# A nanobody against a helix-turn-helix protein

The target is a helix-turn-helix domain-containing protein from Amycolatopsis, possibly just one domain of it. Its binding site combines helical surfaces with neighbouring loops.

Target sequence: MSYTEFCDAGSSVFLTIRQTAWLLGVSESRVSWAIRVGLLRAVRRRSRVAIPVADVQRVLAGGDVR

Starting nanobody: EVQLVESGGGVVQPGGSLRLSCVASRIEFISHTMAWYRQTPGNQRDWLATITSNGFALYADSVKGRFTVSRDNAKNTVYLQMNSLRPEDTALYYCRDLNYLYWGQGTLVTVSS

The two are predicted to dock like this:
């Protein structure tokens, strides 16, 4: 799945750990930490961890994963 | 040292458009995720848009469809195209390097009739 195809499909739904790290400007391990401590929700979709776009938007708006 | 310099702010009537620019001084810009925020006096900074190094953009619901973030990696510049401006868009606009958590000094946008 290309980045562009995922962006179209996930514009209102979900992001991967890698995409979340890109959007937040942090490492993937920092995203995993944020999931573990409850700053980001994670659900399993098609054998992958998926993070709701709304959670990423919330972190960008005022949350801190750093 | 990283320096971010915003420009393009000014006074515009409701319904108007402005394009903001943010020039970064570091060569690593091409690999960084950049964002735009705005702030009114007495309030916290509001996130508006984020753009990744490869051009993927995410927007706050309040500006989706009116604002477009873009980047020109050859010029180390990120842009915010603001259309259909409203008086509530009046604010100090900042760019931010999300990889280094650095802020610019801001550029003022005033939307008034």
């Amino acid at each position: 799945m290309s980045y562009t195809e995922f962006c179209d499909a996930g514009s209102s739904v979900f992001l991967t750990i890698r995409q979340t790290a890109w959007l937040l400007g942090v490492s993937e391990s920092r995203v995993s930490w944020a999931i573990r401590v409850g700053l980001l929700r994670a659900v399993r979709r098609r054998s992958r961890v998926a993070i709701p776009v709304a959670d990423v938007q919330r972190v960008l708006a005022g949350g801190d994963v750093r | 040292e990283v320096q971010l310099v915003e420009s393009g702010g000014g006074v515009v009537q409701p319904g108007g458009s402005l394009r903001l620019s943010c020039v970064a001084s570091r060569i690593e810009f091409i690999s960084h995720t950049m964002a735009w925020y705005r702030q009114t006096p007495g309030n916290q900074r509001d996130w508006l848009a984020t753009i990744t190094s490869n051009g993927f953009a995410l927007y706050a619901d309040s500006v989706k469809g009116r604002f477009t973030v873009s980047r020109d990696n050859a010029k180390n510049t990120v842009y915010l195209q603001m259309n259909s401006l409203r008086p509530e868009d009046t604010a100090l606009y900042y760019c931010r390097d999300l990889n280094y958590l650095y802020w610019g000094q801001g550029t003022l946008v005033t939307v008034s009739s």

All structures and binding outcomes here are computer predictions, not measurements. Numbering is sequential along each chain, and residues belong to the binder unless assigned to the target.

At the start, Thr33 in CDR1 and several CDR2 residues gather around target Trp22 and Leu23. Framework Tyr37 and Trp47 meet the helix bearing target Leu60, while CDR3 reaches target Leu24, Gly25 and Arg66. Each variant is compared with the parent sequence, meaning the best design so far.

## The CDR3 and CDR2 contacts

What happens when CDR3 changes leucine 98 to asparagine and asparagine 99 to tryptophan?

Prediction: Predicted affinity is lower, so the parent sequence stays. Leu98 normally rests against target Leu24, and Asn99 against target Gly25. The variant cannot be placed reliably, but lost hydrophobic contact or crowding by tryptophan could be responsible.

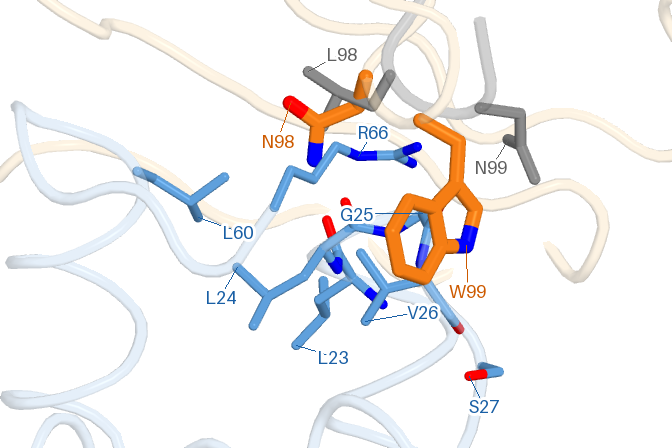
Leucine 98 to asparagine and asparagine 99 to tryptophan, overlaid on the parent pose near target Leu24 and Gly25, with old side chains gray, new ones orange and target residues blue. Here and below, any dashes link polar atoms that lie close in one sampled model; only those that persist from model to model count as bonds in the text.

What does leucine 58 to serine do in CDR2?

Prediction: It brings a predicted loss. Leu58 lies against target Leu23 and Gln57. No dependable pose emerges with serine, which is probably too small and polar to cover that surface.

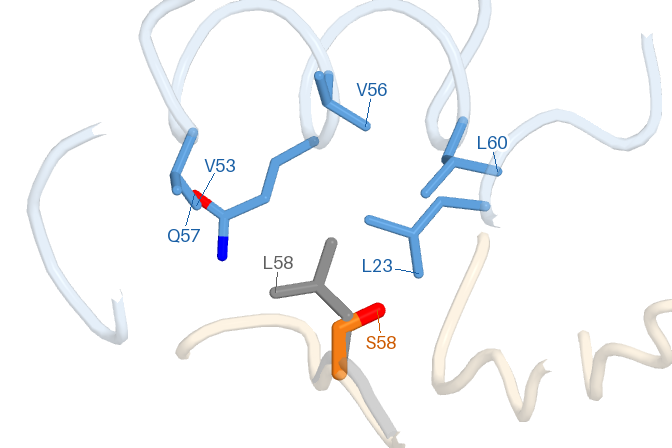
Leucine 58 to serine, overlaid on the parent pose near target Leu23 and Gln57.

How do asparagine 54 to leucine and phenylalanine 56 to isoleucine fare together?

Prediction: This variant is expected to be a weaker binder. Both original CDR2 residues touch target Tyr3, and Phe56 also reaches target Cys7 and Leu23. The new contacts are uncertain, and neither substitution can be blamed alone.

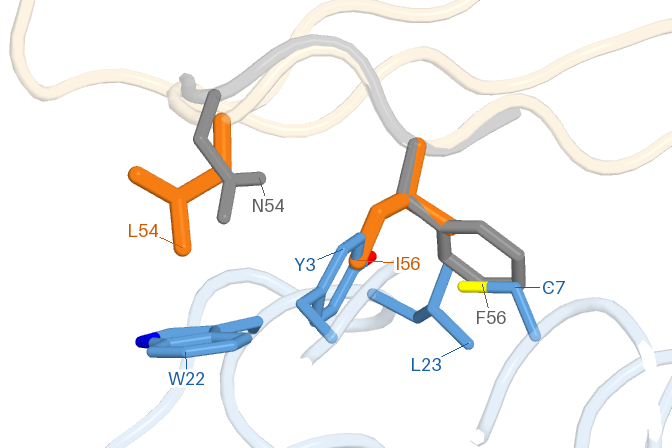
Asparagine 54 to leucine and phenylalanine 56 to isoleucine, overlaid on the parent pose near target Tyr3, Cys7 and Leu23.

What about alanine 57 to threonine with tyrosine 59 to arginine, also in CDR2?

Prediction: Predicted affinity is higher, and this becomes the parent sequence. Ala57 has no steady contact, whereas Thr57 hydrogen-bonds to the backbone of target Cys7 and pairs backbone to backbone with target Ala9. Arg59 keeps the backbone hydrogen bond to target Gln57 and adds a salt bridge with target Asp8. The pose shifts, and Phe56 now meets target Gln19. Polar anchoring of the target loop plausibly helps, though the substitutions' shares are unknown.

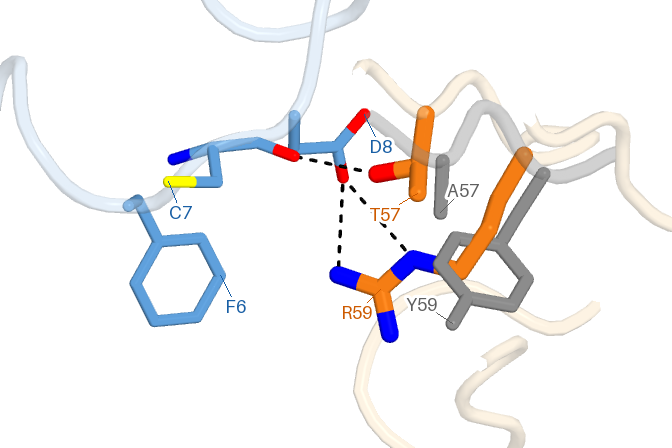
Alanine 57 to threonine and tyrosine 59 to arginine beside target Phe6, Cys7 and Asp8.

## Around target Trp22, Leu23 and Arg66

What follows from threonine 52 to isoleucine, arginine 59 to phenylalanine and leucine 101 to glutamate?

Prediction: The result is a predicted loss. In the parent sequence, Thr52 touches target Trp22 and Leu23, Arg59 pairs with target Asp8, and Leu101 meets target Arg66. Phenylalanine cannot form a salt bridge, but without a reliable pose the cause remains open.

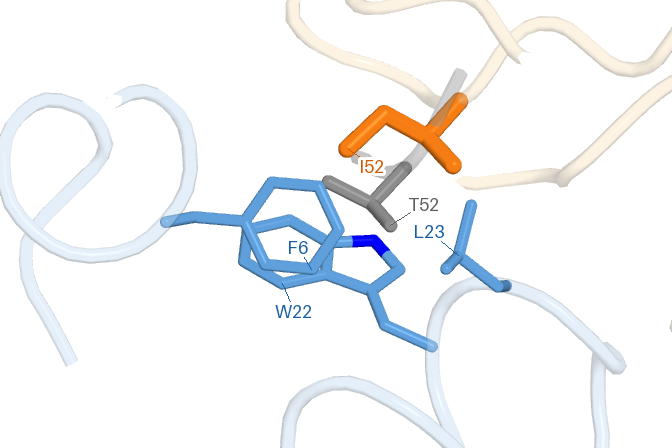
Threonine 52 to isoleucine beside target Phe6, Trp22 and Leu23.

How does threonine 52 to histidine fare alone?

Prediction: Predicted affinity is much lower. The variant has no clear placement, but a ring may be too bulky for threonine's spot against target Trp22 and Leu23.

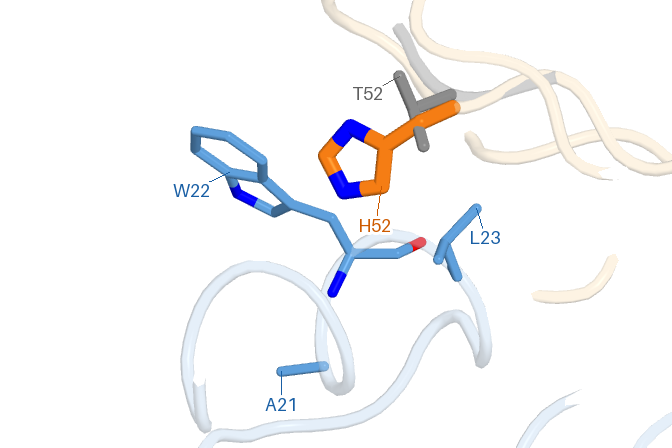
Threonine 52 to histidine, overlaid on the parent pose near target Trp22 and Leu23.

What comes of threonine 33 to phenylalanine, phenylalanine 56 to valine and leucine 58 to tryptophan?

Prediction: A much weaker binder is expected. All three original residues contact target Leu23, and Thr33 hydrogen-bonds to the backbone of target Trp22. The new arrangement is unresolved; removing a hydroxyl and redistributing so much bulk may spoil the fit.

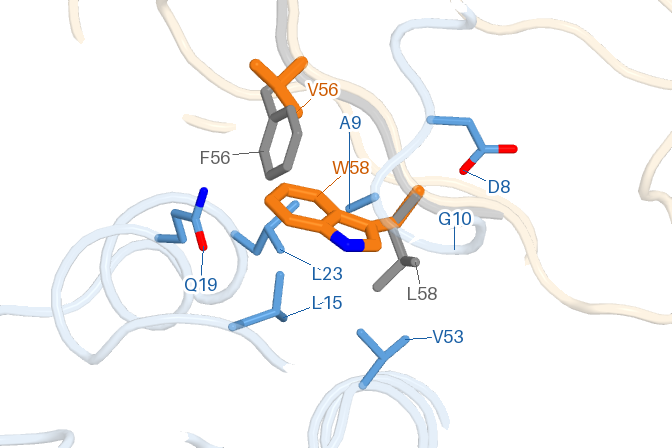
Phenylalanine 56 to valine and leucine 58 to tryptophan, overlaid on the parent pose near target Ala9 and Leu23.

And asparagine 54 to lysine, phenylalanine 56 to isoleucine and tyrosine 100 to leucine?

Prediction: There is a large predicted loss. Asn54 only grazes target Trp22, and Tyr100 in CDR3 has no consistent partner, while Phe56 contacts target Ala9, Leu15, Gln19 and Leu23. That makes position 56 a suspect, although no trustworthy pose confirms it.

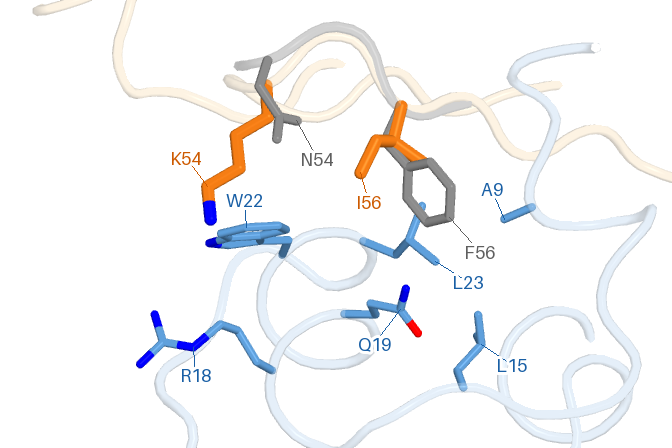
Asparagine 54 to lysine and phenylalanine 56 to isoleucine, overlaid on the parent pose near target Gln19, Trp22 and Leu23.

What is the effect of leucine 101 to phenylalanine in CDR3?

Prediction: Predicted affinity is far lower. Leu101 lies against target Arg66, while the phenylalanine's contacts cannot be established. A rigid ring may fit poorly here, but the contacts do not explain so large an effect.

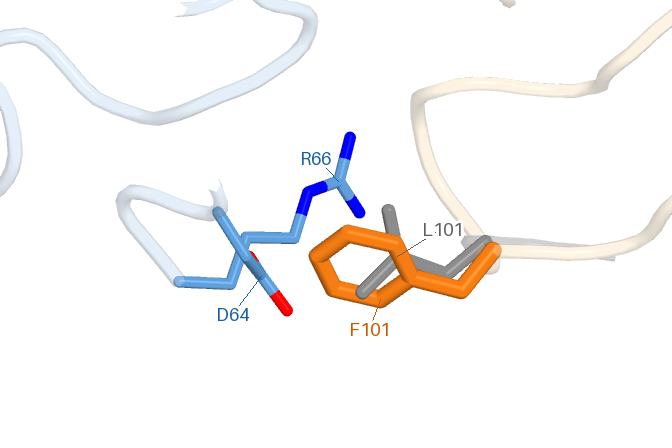
Leucine 101 to phenylalanine beside target Asp64 and Arg66.

What does threonine 52 to tyrosine do?

Prediction: It gives a large predicted loss. Threonine's contacts with target Trp22 and Leu23 give way to an uncertain pose. As with histidine, limited room is a likely reason.

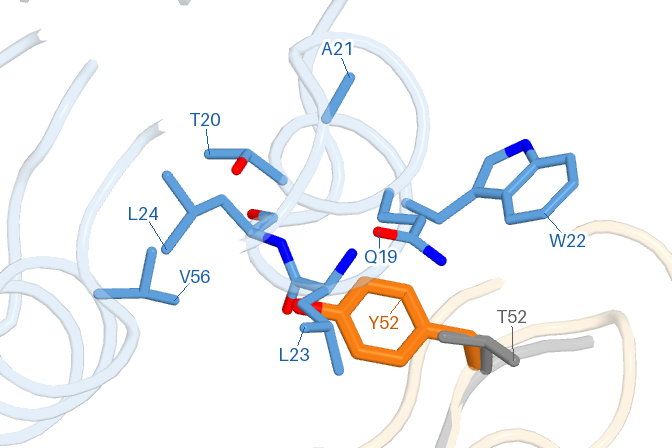
Threonine 52 to tyrosine, overlaid on the parent pose near target Trp22 and Leu23.

## CDR2 between the target's loop and helices

How does phenylalanine 56 to leucine fare?

Prediction: The variant is expected to be a much stronger binder and becomes the parent sequence. Leu56 keeps the contacts with target Ala9, Gln19 and Leu23, and exchanges target Leu15 for Cys7. A smaller, more flexible hydrophobic side chain seems to settle better between loop and helix.

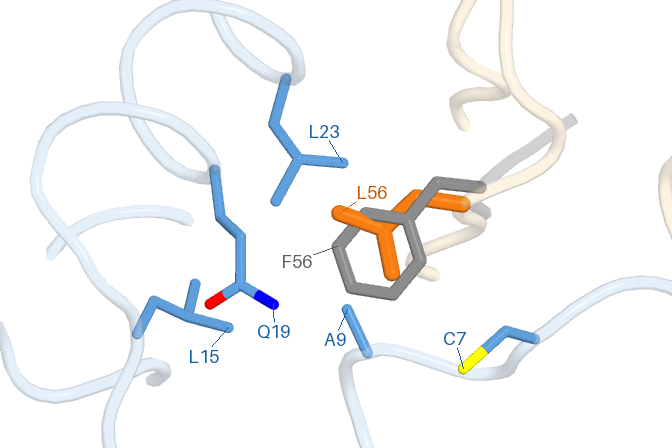
Phenylalanine 56 to leucine among target Cys7, Ala9, Leu15, Gln19 and Leu23.

What happens with isoleucine 51 to asparagine and leucine 58 to phenylalanine?

Prediction: Predicted affinity is much lower. Ile51 normally touches target Phe6, and Leu58 nestles among target Ala9, Leu23, Val56 and Gln57. The variant's geometry is unclear; added polarity at 51 or bulk at 58 could disrupt this packing.

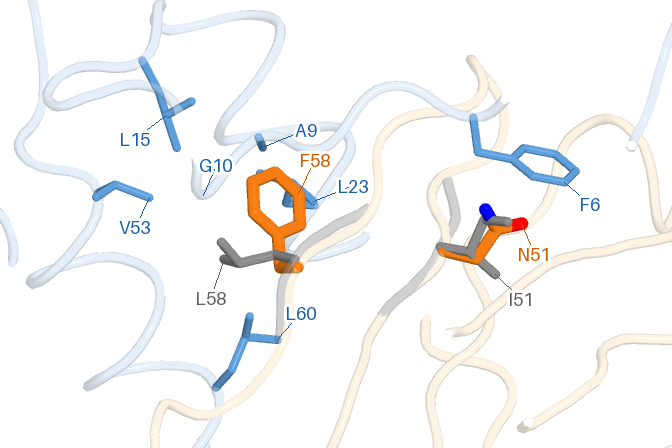
Isoleucine 51 to asparagine and leucine 58 to phenylalanine, overlaid on the parent pose near target Phe6, Ala9 and Leu23.

What about leucine 56 to glycine, leucine 58 to phenylalanine and leucine 98 to arginine?

Prediction: The predicted loss is large, and no convincing pose appears. Glycine removes a side chain facing target Leu23, phenylalanine enlarges another, and arginine puts charge where leucine meets target Leu24. Any of these could contribute.

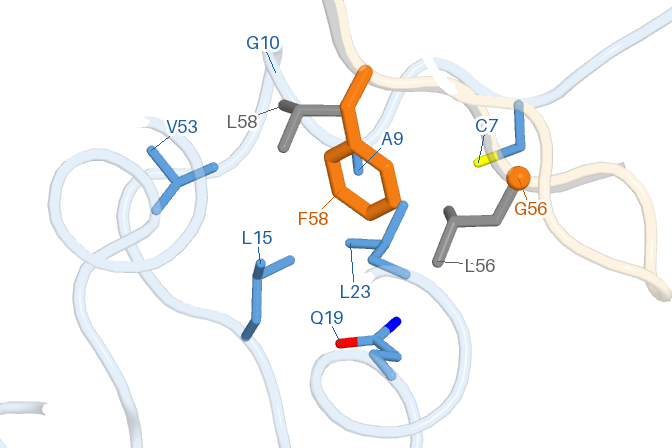
Leucine 56 to glycine and leucine 58 to phenylalanine, overlaid on the parent pose near target Cys7, Ala9 and Leu23.

How do leucine 56 to phenylalanine, arginine 59 to glutamate and leucine 98 to tyrosine combine?

Prediction: They are expected to make a far weaker binder. The variant gives up the favored Leu56, replaces the partner of target Asp8 with a like charge, and adds bulk near target Leu24. Each is a plausible cost, though the new contacts are unknown.

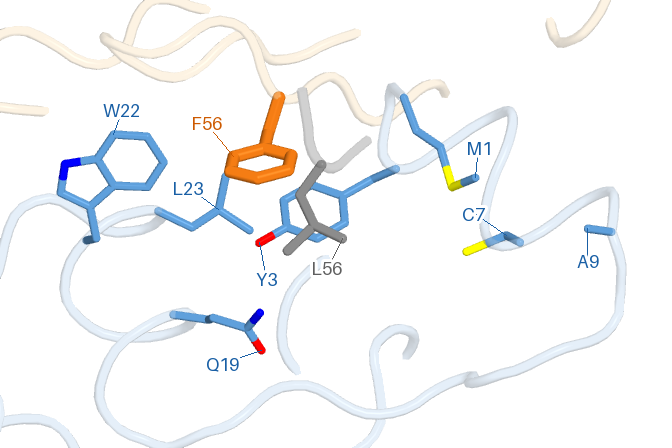
Leucine 56 to phenylalanine near target Cys7, Ala9, Gln19 and Leu23.

## Around target Asp8, Leu24 and Gln19

What follows from threonine 52 to alanine, arginine 59 to tyrosine and tyrosine 100 to glycine?

Prediction: There is a predicted gain, and all three enter the parent sequence. Ala52 retains contact with target Trp22 but not Leu23. Tyr59 keeps the backbone hydrogen bond to target Gln57 and rests against target Asp8, whose salt bridge passes from Arg59 to framework Lys64. Position 100 has no steady contact before or after. A small residue at 52 fits the idea of limited room, but no substitution can be credited individually.

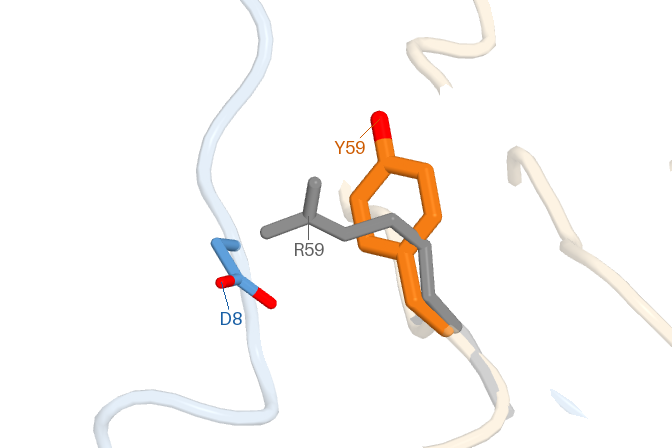
Arginine 59 to tyrosine beside target Asp8.

What does leucine 98 to tyrosine do alone?

Prediction: Predicted affinity is lower. Tyr98 still touches target Leu24 and adds target Leu60, but loses the backbone hydrogen bond to target Arg66. Thr33 also loses contact with target Leu23, suggesting that the ring nudges the interface out of place.

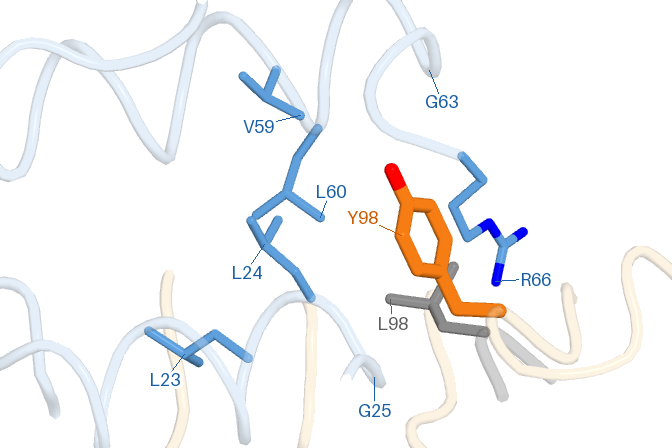
Leucine 98 to tyrosine near target Leu24, Leu60 and Arg66.

What is the effect of leucine 56 to tyrosine?

Prediction: A weaker binder is expected. Tyr56 touches and hydrogen-bonds to target Gln19 but leaves target Cys7, Ala9 and Leu23. Ile51 parts from target Phe6, Tyr59 parts from target Asp8, and Gly55 loses its backbone hydrogen bond with target Cys7. The new bond apparently cannot repay a looser hold on the loop.

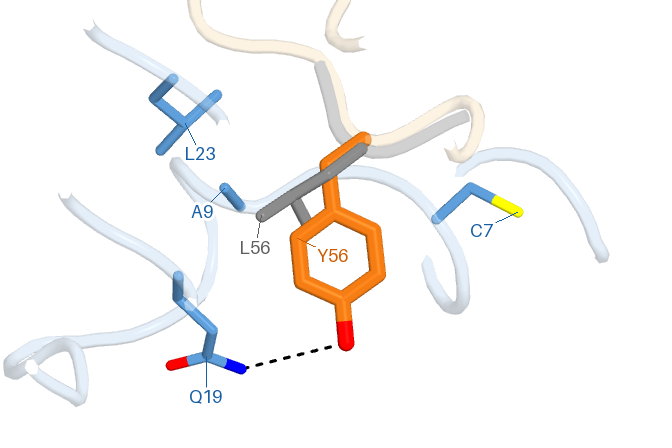
Leucine 56 to tyrosine among target Cys7, Ala9, Gln19 and Leu23.

## The whole interface

The best design carries threonine 52 to alanine, phenylalanine 56 to leucine, alanine 57 to threonine and tyrosine 100 to glycine. Its interface is confidently modelled, and its predicted affinity is much higher than the starting nanobody's.

Final sequence: EVQLVESGGGVVQPGGSLRLSCVASRIEFISHTMAWYRQTPGNQRDWLATIASNGLTLYADSVKGRFTVSRDNAKNTVYLQMNSLRPEDTALYYCRDLNGLYWGQGTLVTVSS

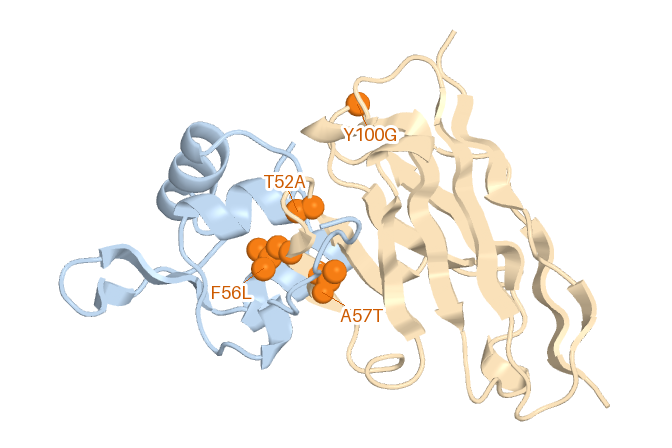
The final complex, with the target pale blue, the binder pale orange and side chains that differ from the start as orange spheres.

The predictions favor an interface centred on CDR2, with leucines at 56 and 58 against target Ala9 and Leu23, and a small residue at 52 beside target Trp22. In the favored design, Gly55 and Thr57 hydrogen-bond to the target backbone, Ile51 covers target Phe6, and a positive side chain pairs with target Asp8. Thr33, Tyr37 and Trp47 hold the target's helices, while leucines at 98 and 101 suit target Leu24 and Arg66.

The predictions disfavor the aromatic rings tried at 52, 56, 98 and 101, and serine at 58. Evidence against rings at 58 or negative charge at 59 is less direct, since these come only alongside other substitutions. Overall, they favor modest hydrophobic side chains and backbone hydrogen bonds over added bulk.